# Mutating an antibody against a phage tail tube protein

The target was a phage tail tube protein from Micromonospora: MSAVHGKHTVVTVATKDISAHCKTSSYEGSADVHDTTGYGKKAKTKSGGLLDGKFTCGGTYDSSETTGPRAAIKPLLGETVAVVRKPEGTGAGKPQDKFDAVVSKYVETNPVDDIVSWSAEFEISDEVDDTPQA

The starting antibody Fv, numbered sequentially along each chain: VH: EVKLDETGGGLVQPGRPMKLSCVASGFTFSEAYMNWVRQSPEKGLEWVAQIRSKHENYETYYSDSVKGRFTISRDDSKSSVYLQMNNLRVEDMGIYYCTGIRTYPQYWGQGTSVTVSS VL: DVVMTQTPLSLPVSLGDQASISCRSSQSLKDLVGENLLRWYLQKPGQSPKVLIYKASNRDSGVPDRFSGSGSGTDFTLKISRVEAEDLGVYFCSQVLQLPETFGGGTKLEIK

Predicted structure:
């Protein structure tokens, strides 16, 4: 399991670019004794214990913003959405992960200051398409 | 230059009301969270109330010690925040500071003194 | 409410000394992205508090580099590498992770 989020990372949820508000992100996956799928989980495995892929994204936003993770993600709780992650930014041939996931959790702080920290969890529901960018 | 100028303090008897005002300049007031913080020798610094921006529907928050007695409000057209203090108690005595934050840094006024004495 | 405990209450120094002030919180001050939402203030005699350090270690604009903040989670330290006369006053820490904002009891930095 590893978590990587560089300053070049692009994250899009339901076609909305939330990269400016993402400071952390991670994939989480597991292997079990029935099927070894490696680091990431594939959505269409043949064993019931193999579909536990999770993507987590979090960061901050300014409370005065009308666009951002509260507007883009919070209303999607419980829904399956398209996620695109470009860990090295936009560019032909650069890596890209595309997948469908259920928005399973959204959390915000209620801070003293006007900068809100947030986090969202996505349960990956289908195979991750890691074809590089065109 | 950011300025926060508090007025309205003074001497008041227990059980009586008082209204504090704070006029702000030098930052985008309508997007800022505004607070009152008080200071006394016995309790030190104590947050009293917050009012949030228009984007958050001017949501208000109060310390437990003042809930039901104090009301924070704002008028963005006058860049002003207010604290209506009802049923004042001796323990409410202190210097009341107006504070604001719009991202960083946080700004403080010079304070207005509230003395509660019979 | 998050309880902030500050030590020492009084810190007598000679000019030019290093000073160190401790602040502890009753719970972690890390937000959801791991930032420590702790501030340090200086209140000089007859003045309102002024921010010195935000997010535990970031100096506010105009604050001399002899001031440094460190720590994480529940334990935080403010250090002054060479105390000057204008540094005298009362130092406060506060947490801004959640309402209500809560403050330490203060540390008076004074001449021996």

All structures and binding outcomes here are computed predictions, and none comes from an assay.

## Trial 1: H:Q50I and L:E101F

On the heavy chain (H:), H:Q50 in CDR-H2 hydrogen-bonded to the backbone of V112 (target residues carry no prefix). On the light chain (L:), L:E101 in CDR-L3 rested against the same valine.

Carrying both mutations, the binder was predicted to bind far more weakly than the incumbent, our starting design. No reliable pose emerged. Isoleucine cannot make that side-chain hydrogen bond, and phenylalanine may have crowded V112. We discarded both.

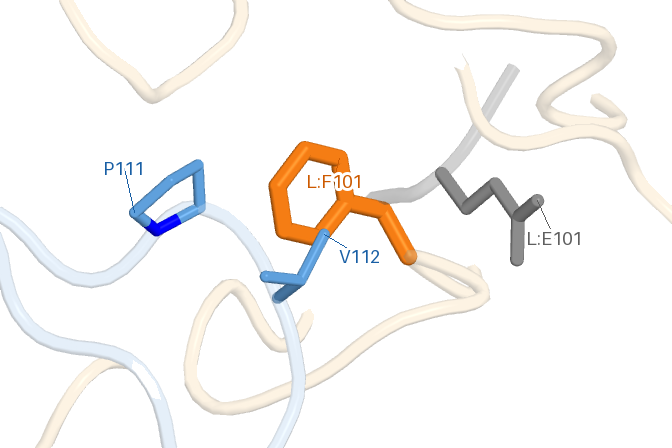
L:E101F beside P111 and V112, with the old side chain gray, the new one orange and target residues blue. Here and below, any dashes link polar atoms that lie close in one sampled model; the text follows the consensus of the predictions, so the two can differ.

## Trial 2: H:H55T and L:L99W

H:H55 in CDR-H2 hydrogen-bonded to the S63 and E65 backbones and touched S64 and T66. L:L99 in CDR-L3 leaned on V112.

Introducing these mutations sharply lowered predicted binding, and the incumbent stayed. Again the binder could not be placed with confidence. Threonine may have been too short, or tryptophan too bulky.

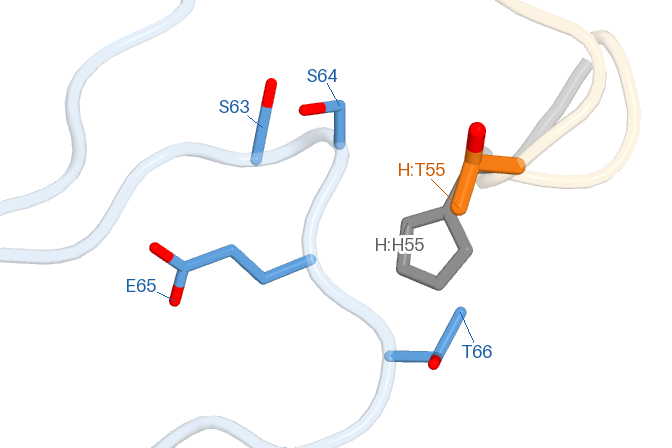
H:H55T beside S63, S64, E65 and T66.

## Trial 3: L:V96R and L:L99I

In CDR-L3, L:V96 touched V112 and D113 and shared a backbone hydrogen bond with V112. L:L99 also met V112.

This mutant was predicted to enhance affinity and became the incumbent. L:R96 kept valine's contacts and added a salt bridge to D113, while L:I99 made a backbone hydrogen bond with N110. Pairing with an acidic loop plausibly helped, but so might the isoleucine.

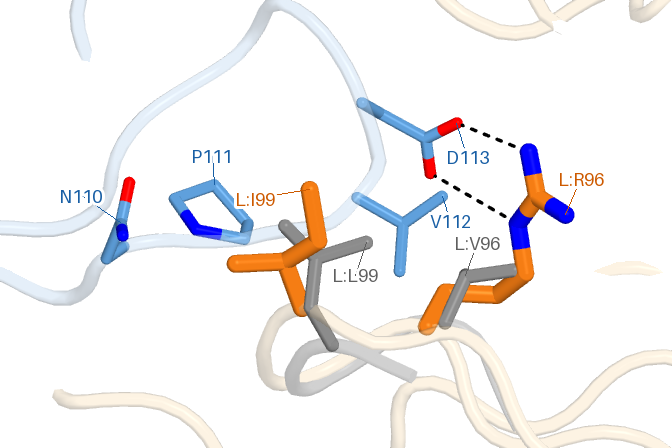
L:V96R and L:L99I beside N110, P111, V112 and D113.

## Trial 4: H:I101V and H:T103R

In CDR-H3, H:I101 lay against V112 and D113. H:T103 touched I115 and bonded through its backbone to D114.

With these mutations, the modelled interaction was stronger than the incumbent's, so we kept both. H:R103 preserved threonine's contacts and formed a salt bridge with D62. H:V101 retained only D113, and L:I99 lost its N110 bond. Charge complementarity may have helped, although neither mutation was tested alone.

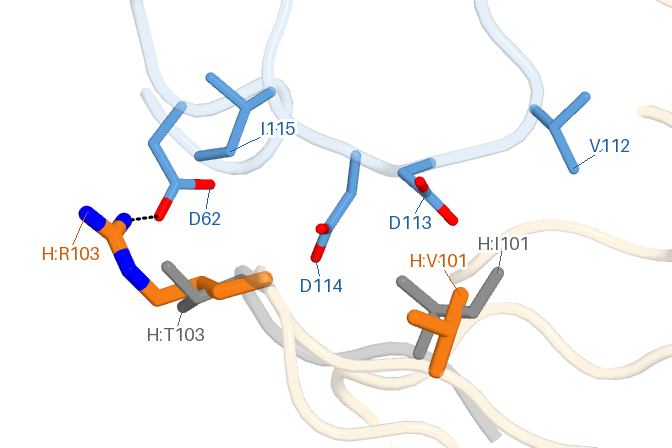
H:T103R and H:I101V beside D62, V112, D113, D114 and I115.

## Trial 5: H:Y33R and H:R103K

H:Y33 in CDR-H1 hydrogen-bonded to S63 and lay against D113 and D114. H:R103 contacted D62, D114 and I115.

Introducing this pair raised predicted binding, giving us a new incumbent. H:R33 kept those tyrosine contacts and added hydrogen bonds to the backbone of P111, V112 and D113. H:K103 gave up the D62 salt bridge. Arginine's hydrogen-bond donors suit backbone carbonyls, which offers a plausible explanation.

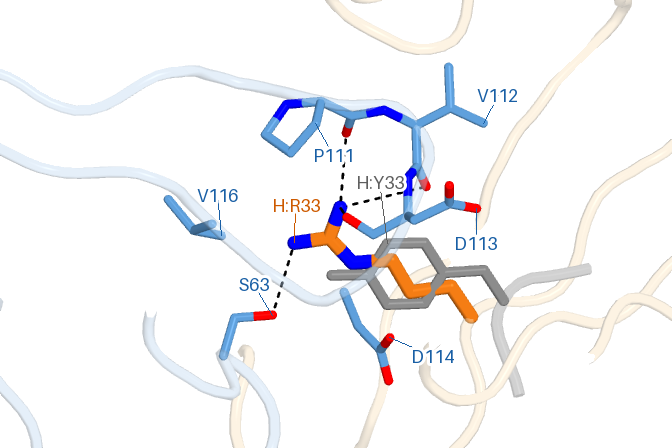
H:Y33R beside S63, P111, V112, D113, D114 and V116.

## Trial 6: H:N35L and H:K103R

H:N35 in CDR-H1 only grazed V112, while H:K103 held D114 and I115.

We classed this mutant as neutral for predicted affinity and kept the incumbent. H:L35 remained marginal, and H:R103 formed salt bridges with D62 and E65. Those bridges apparently added little, perhaps because water competes for exposed charges.

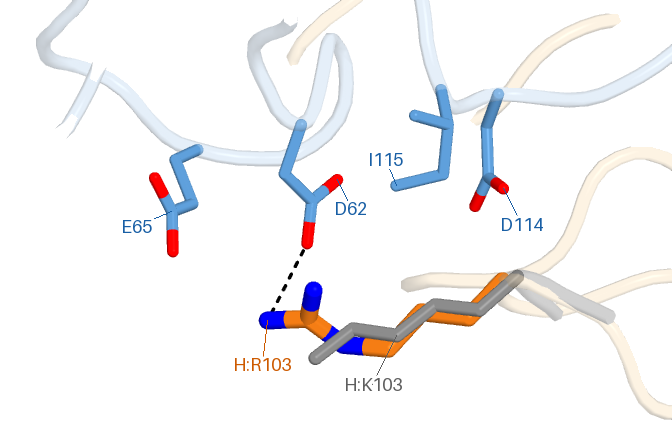
H:K103R beside D62, E65, D114 and I115.

## Trial 7: H:T28D and H:Y104I

H:T28 in CDR-H1 had no lasting target contact, and H:Y104 in CDR-H3 just brushed I115.

Carrying both, the binder roughly matched the incumbent in predicted strength, and neither was retained. The new residues made no persistent contacts, so these positions were probably peripheral.

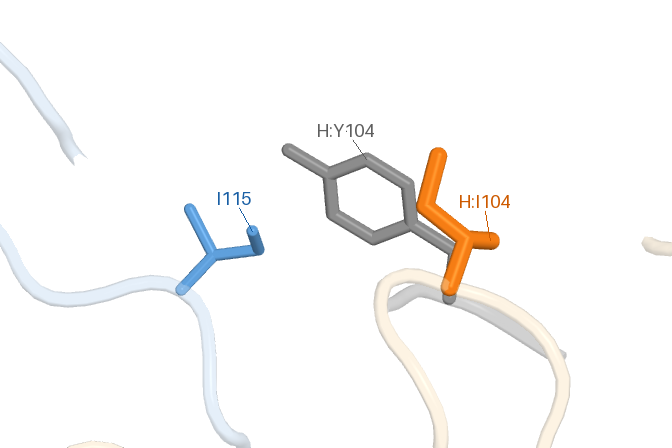
H:Y104I beside I115.

## Trial 8: H:N35G and L:R96G

H:N35 sat at the fringe of V112. L:R96 touched that valine, bonded to its backbone and paired with D113.

Introducing the glycines lowered predicted binding, so the incumbent stood. L:G96 kept only the backbone bond, and H:G35 made no stable contact. Lost packing at L:96 could explain this, as could loosening either loop.

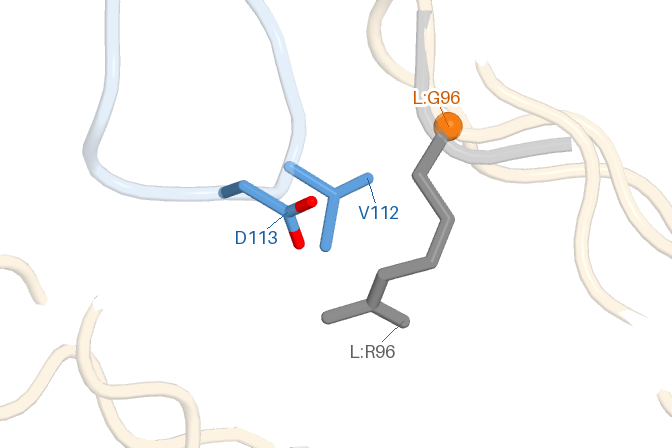
L:R96G beside V112 and D113.

## Trial 9: H:S53G and L:L97M

H:S53 in CDR-H2 skimmed S64, and L:L97 in CDR-L3 skimmed T109, N110 and P111.

The predicted effect on affinity was neutral, and we kept the incumbent. H:G53 fell out of contact, L:M97 settled against T109, and L:I99 lost its N110 bond. These small changes may have offset one another.

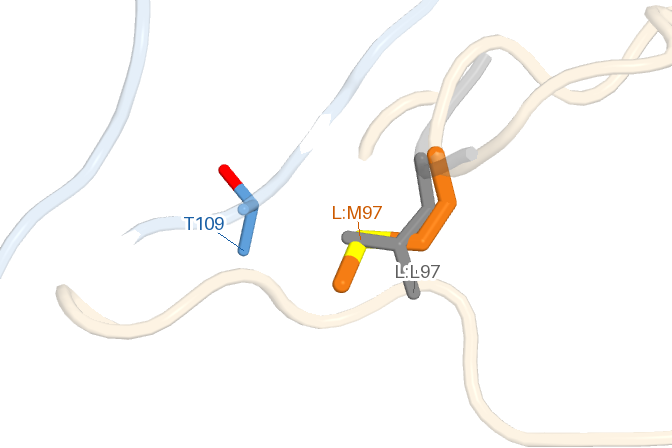
L:L97M beside T109.

## Trial 10: L:L32P and L:I99W

L:L32 in CDR-L1 nestled among V107, E108, T109, S117 and W118, with a backbone hydrogen bond to S117. L:I99 touched V112 and bonded to the N110 backbone.

With this pair, the computed interaction was far weaker than the incumbent's, and we dropped it. L:P32 reached S119 but lost V107, E108 and the S117 bond, as might be expected without a backbone NH. L:W99 lost V112, and H:Q50 lost its bond there. Either mutation could have been responsible.

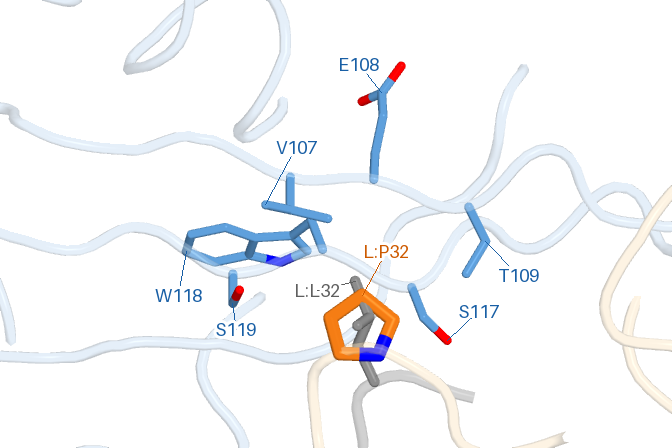
L:L32P beside V107, E108, T109, S117, W118 and S119.

## Trial 11: L:L32S and L:V33N

L:L32 covered that same patch around V107 and W118, and its neighbour L:V33 touched G59.

Introducing these polar residues greatly lowered predicted binding, leaving the incumbent in place. L:S32 hydrogen-bonded with T109, S117, W118 and S119, and L:N33 still touched G59, but H:R52 lost its bonds to N110 and P111. The new bonds probably could not replace buried nonpolar surface.

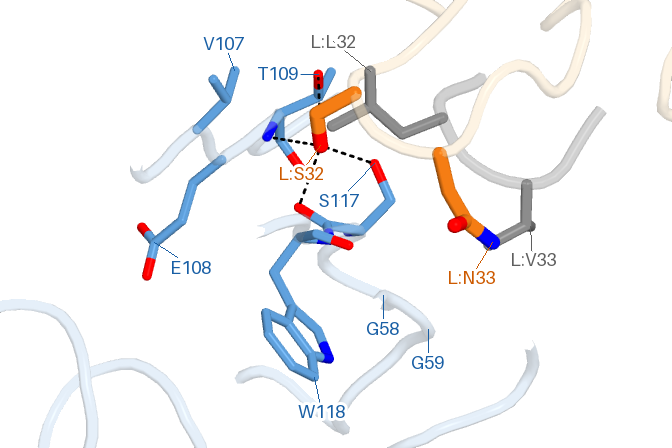
L:L32S and L:V33N beside G58, G59, V107, E108, T109, S117 and W118.

## Trial 12: H:N35Q and H:V101N

H:N35 scarcely reached V112, and H:V101 rested on D113.

This mutant came out neutral in predicted affinity and was not adopted. H:Q35 stayed marginal, while H:N101 hydrogen-bonded to D113. Trading packing for a polar bond seemed an even exchange here.

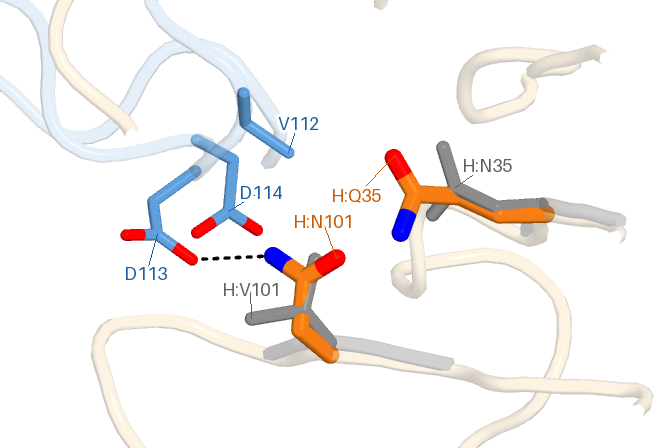
H:V101N and H:N35Q beside V112, D113 and D114.

## Trial 13: H:R33S and H:S53A

H:R33 linked S63 to the loop from P111 to D114, whereas H:S53 only brushed S64.

Carrying these mutations, the binder was predicted to bind much more weakly than the incumbent, which stayed. Neither new residue held a contact, H:E56 lost S63, and L:K55 came near the like-charged K23. Since H:53 had tolerated glycine, losing the arginine was the likelier cause.

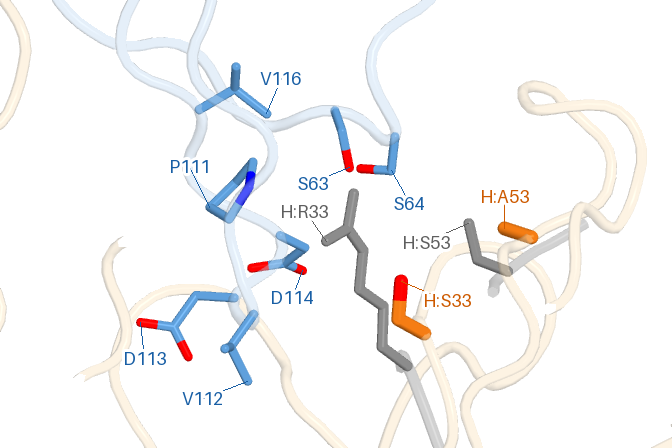
H:R33S and H:S53A beside S63, S64, P111, V112, D113, D114 and V116.

## Trial 14: H:S53N and L:L97F

H:S53 lay at the edge of S64, and L:L97 at the edge of T109, N110 and P111.

Introducing the larger residues left predicted binding intact, and the incumbent remained. H:N53 touched S64 and hydrogen-bonded to S63, while H:R33 lost its own S63 bond. L:F97 met T109. One bond may simply have replaced another.

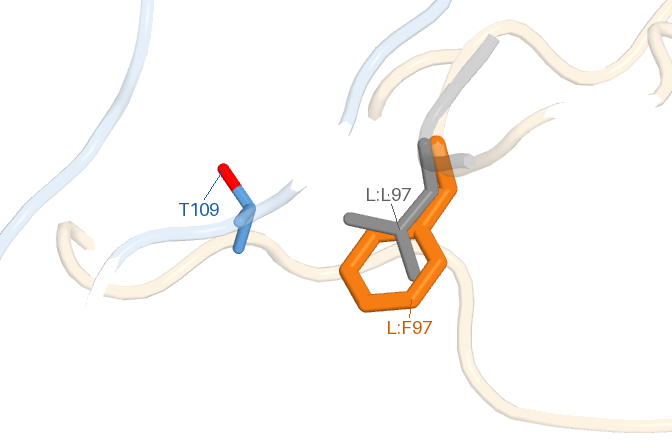
L:L97F beside T109.

## Trial 15: H:K103H and L:R96V

H:K103 contacted D114 and I115, and L:R96 held V112 and formed a salt bridge with D113.

We classed this mutant as neutral for predicted affinity and did not keep it. H:H103 added a hydrogen bond to D62. L:V96 lost the salt bridge but kept its backbone bond and touched V112 and D113. So the charge at L:96 looked dispensable, unless the histidine compensated.

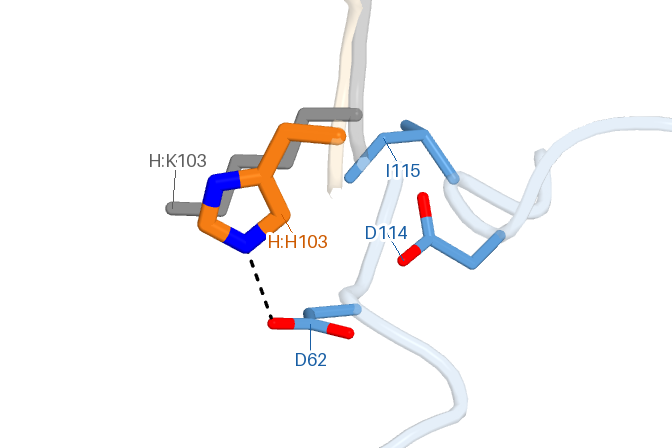
H:K103H beside D62, D114 and I115.

## Trial 16: L:D31L and L:Q98L

L:D31 in CDR-L1 lay against S117, and L:Q98 in CDR-L3 grazed N110, P111 and V112.

With both leucines, the modelled interaction was far weaker than the incumbent's, and we discarded them. Their own contacts changed little and do not explain this. However, L:L32 slipped away from V107 and E108, suggesting that CDR-L1 had shifted.

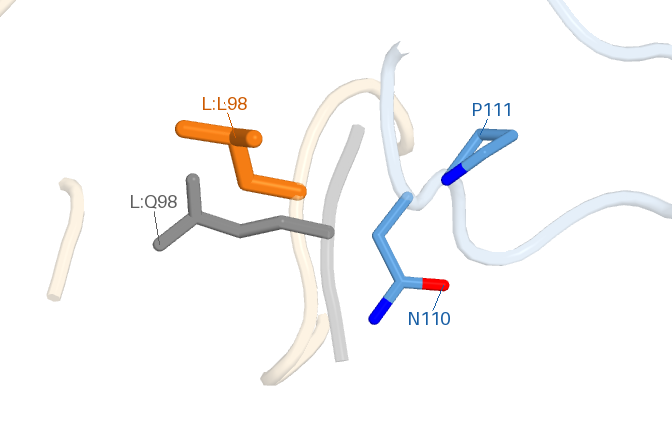
L:Q98L beside N110 and P111.

## What this target wants

The best design came from trial 5 and carried H:Y33R, H:I101V, H:T103K, L:V96R and L:L99I. It had a confidently modelled interface and was predicted to bind far better than the starting antibody.

Its sequence was: VH: EVKLDETGGGLVQPGRPMKLSCVASGFTFSEARMNWVRQSPEKGLEWVAQIRSKHENYETYYSDSVKGRFTISRDDSKSSVYLQMNNLRVEDMGIYYCTGVRKYPQYWGQGTSVTVSS VL: DVVMTQTPLSLPVSLGDQASISCRSSQSLKDLVGENLLRWYLQKPGQSPKVLIYKASNRDSGVPDRFSGSGSGTDFTLKISRVEAEDLGVYFCSQRLQIPETFGGGTKLEIK

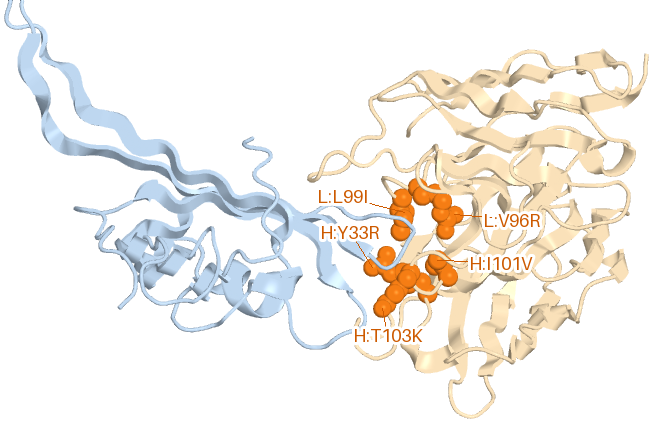
The whole final complex, with the target pale blue, the binder pale orange and side chains that differ from the start as orange spheres.

The predictions favored surrounding the target's loop from N110 to D114. That meant arginine at H:33, with H:Q50 and H:R52 as further hydrogen-bond donors, and H:R102 and L:R39 pairing with nearby aspartates. L:96 worked with arginine or valine, and L:99 with a medium-sized aliphatic residue. On the neighbouring strands, the predictions favored leucine at L:32.

H:103 accepted lysine, arginine or histidine, and added contacts at H:53 or L:97 brought no predicted gain. Because mutations came in pairs, the warnings are tentative. The predictions argued against shrinking H:33, placing glycines at H:35 and L:96, crowding V112 with aromatics, replacing H:Q50 or H:H55, and disturbing L:31 through L:33.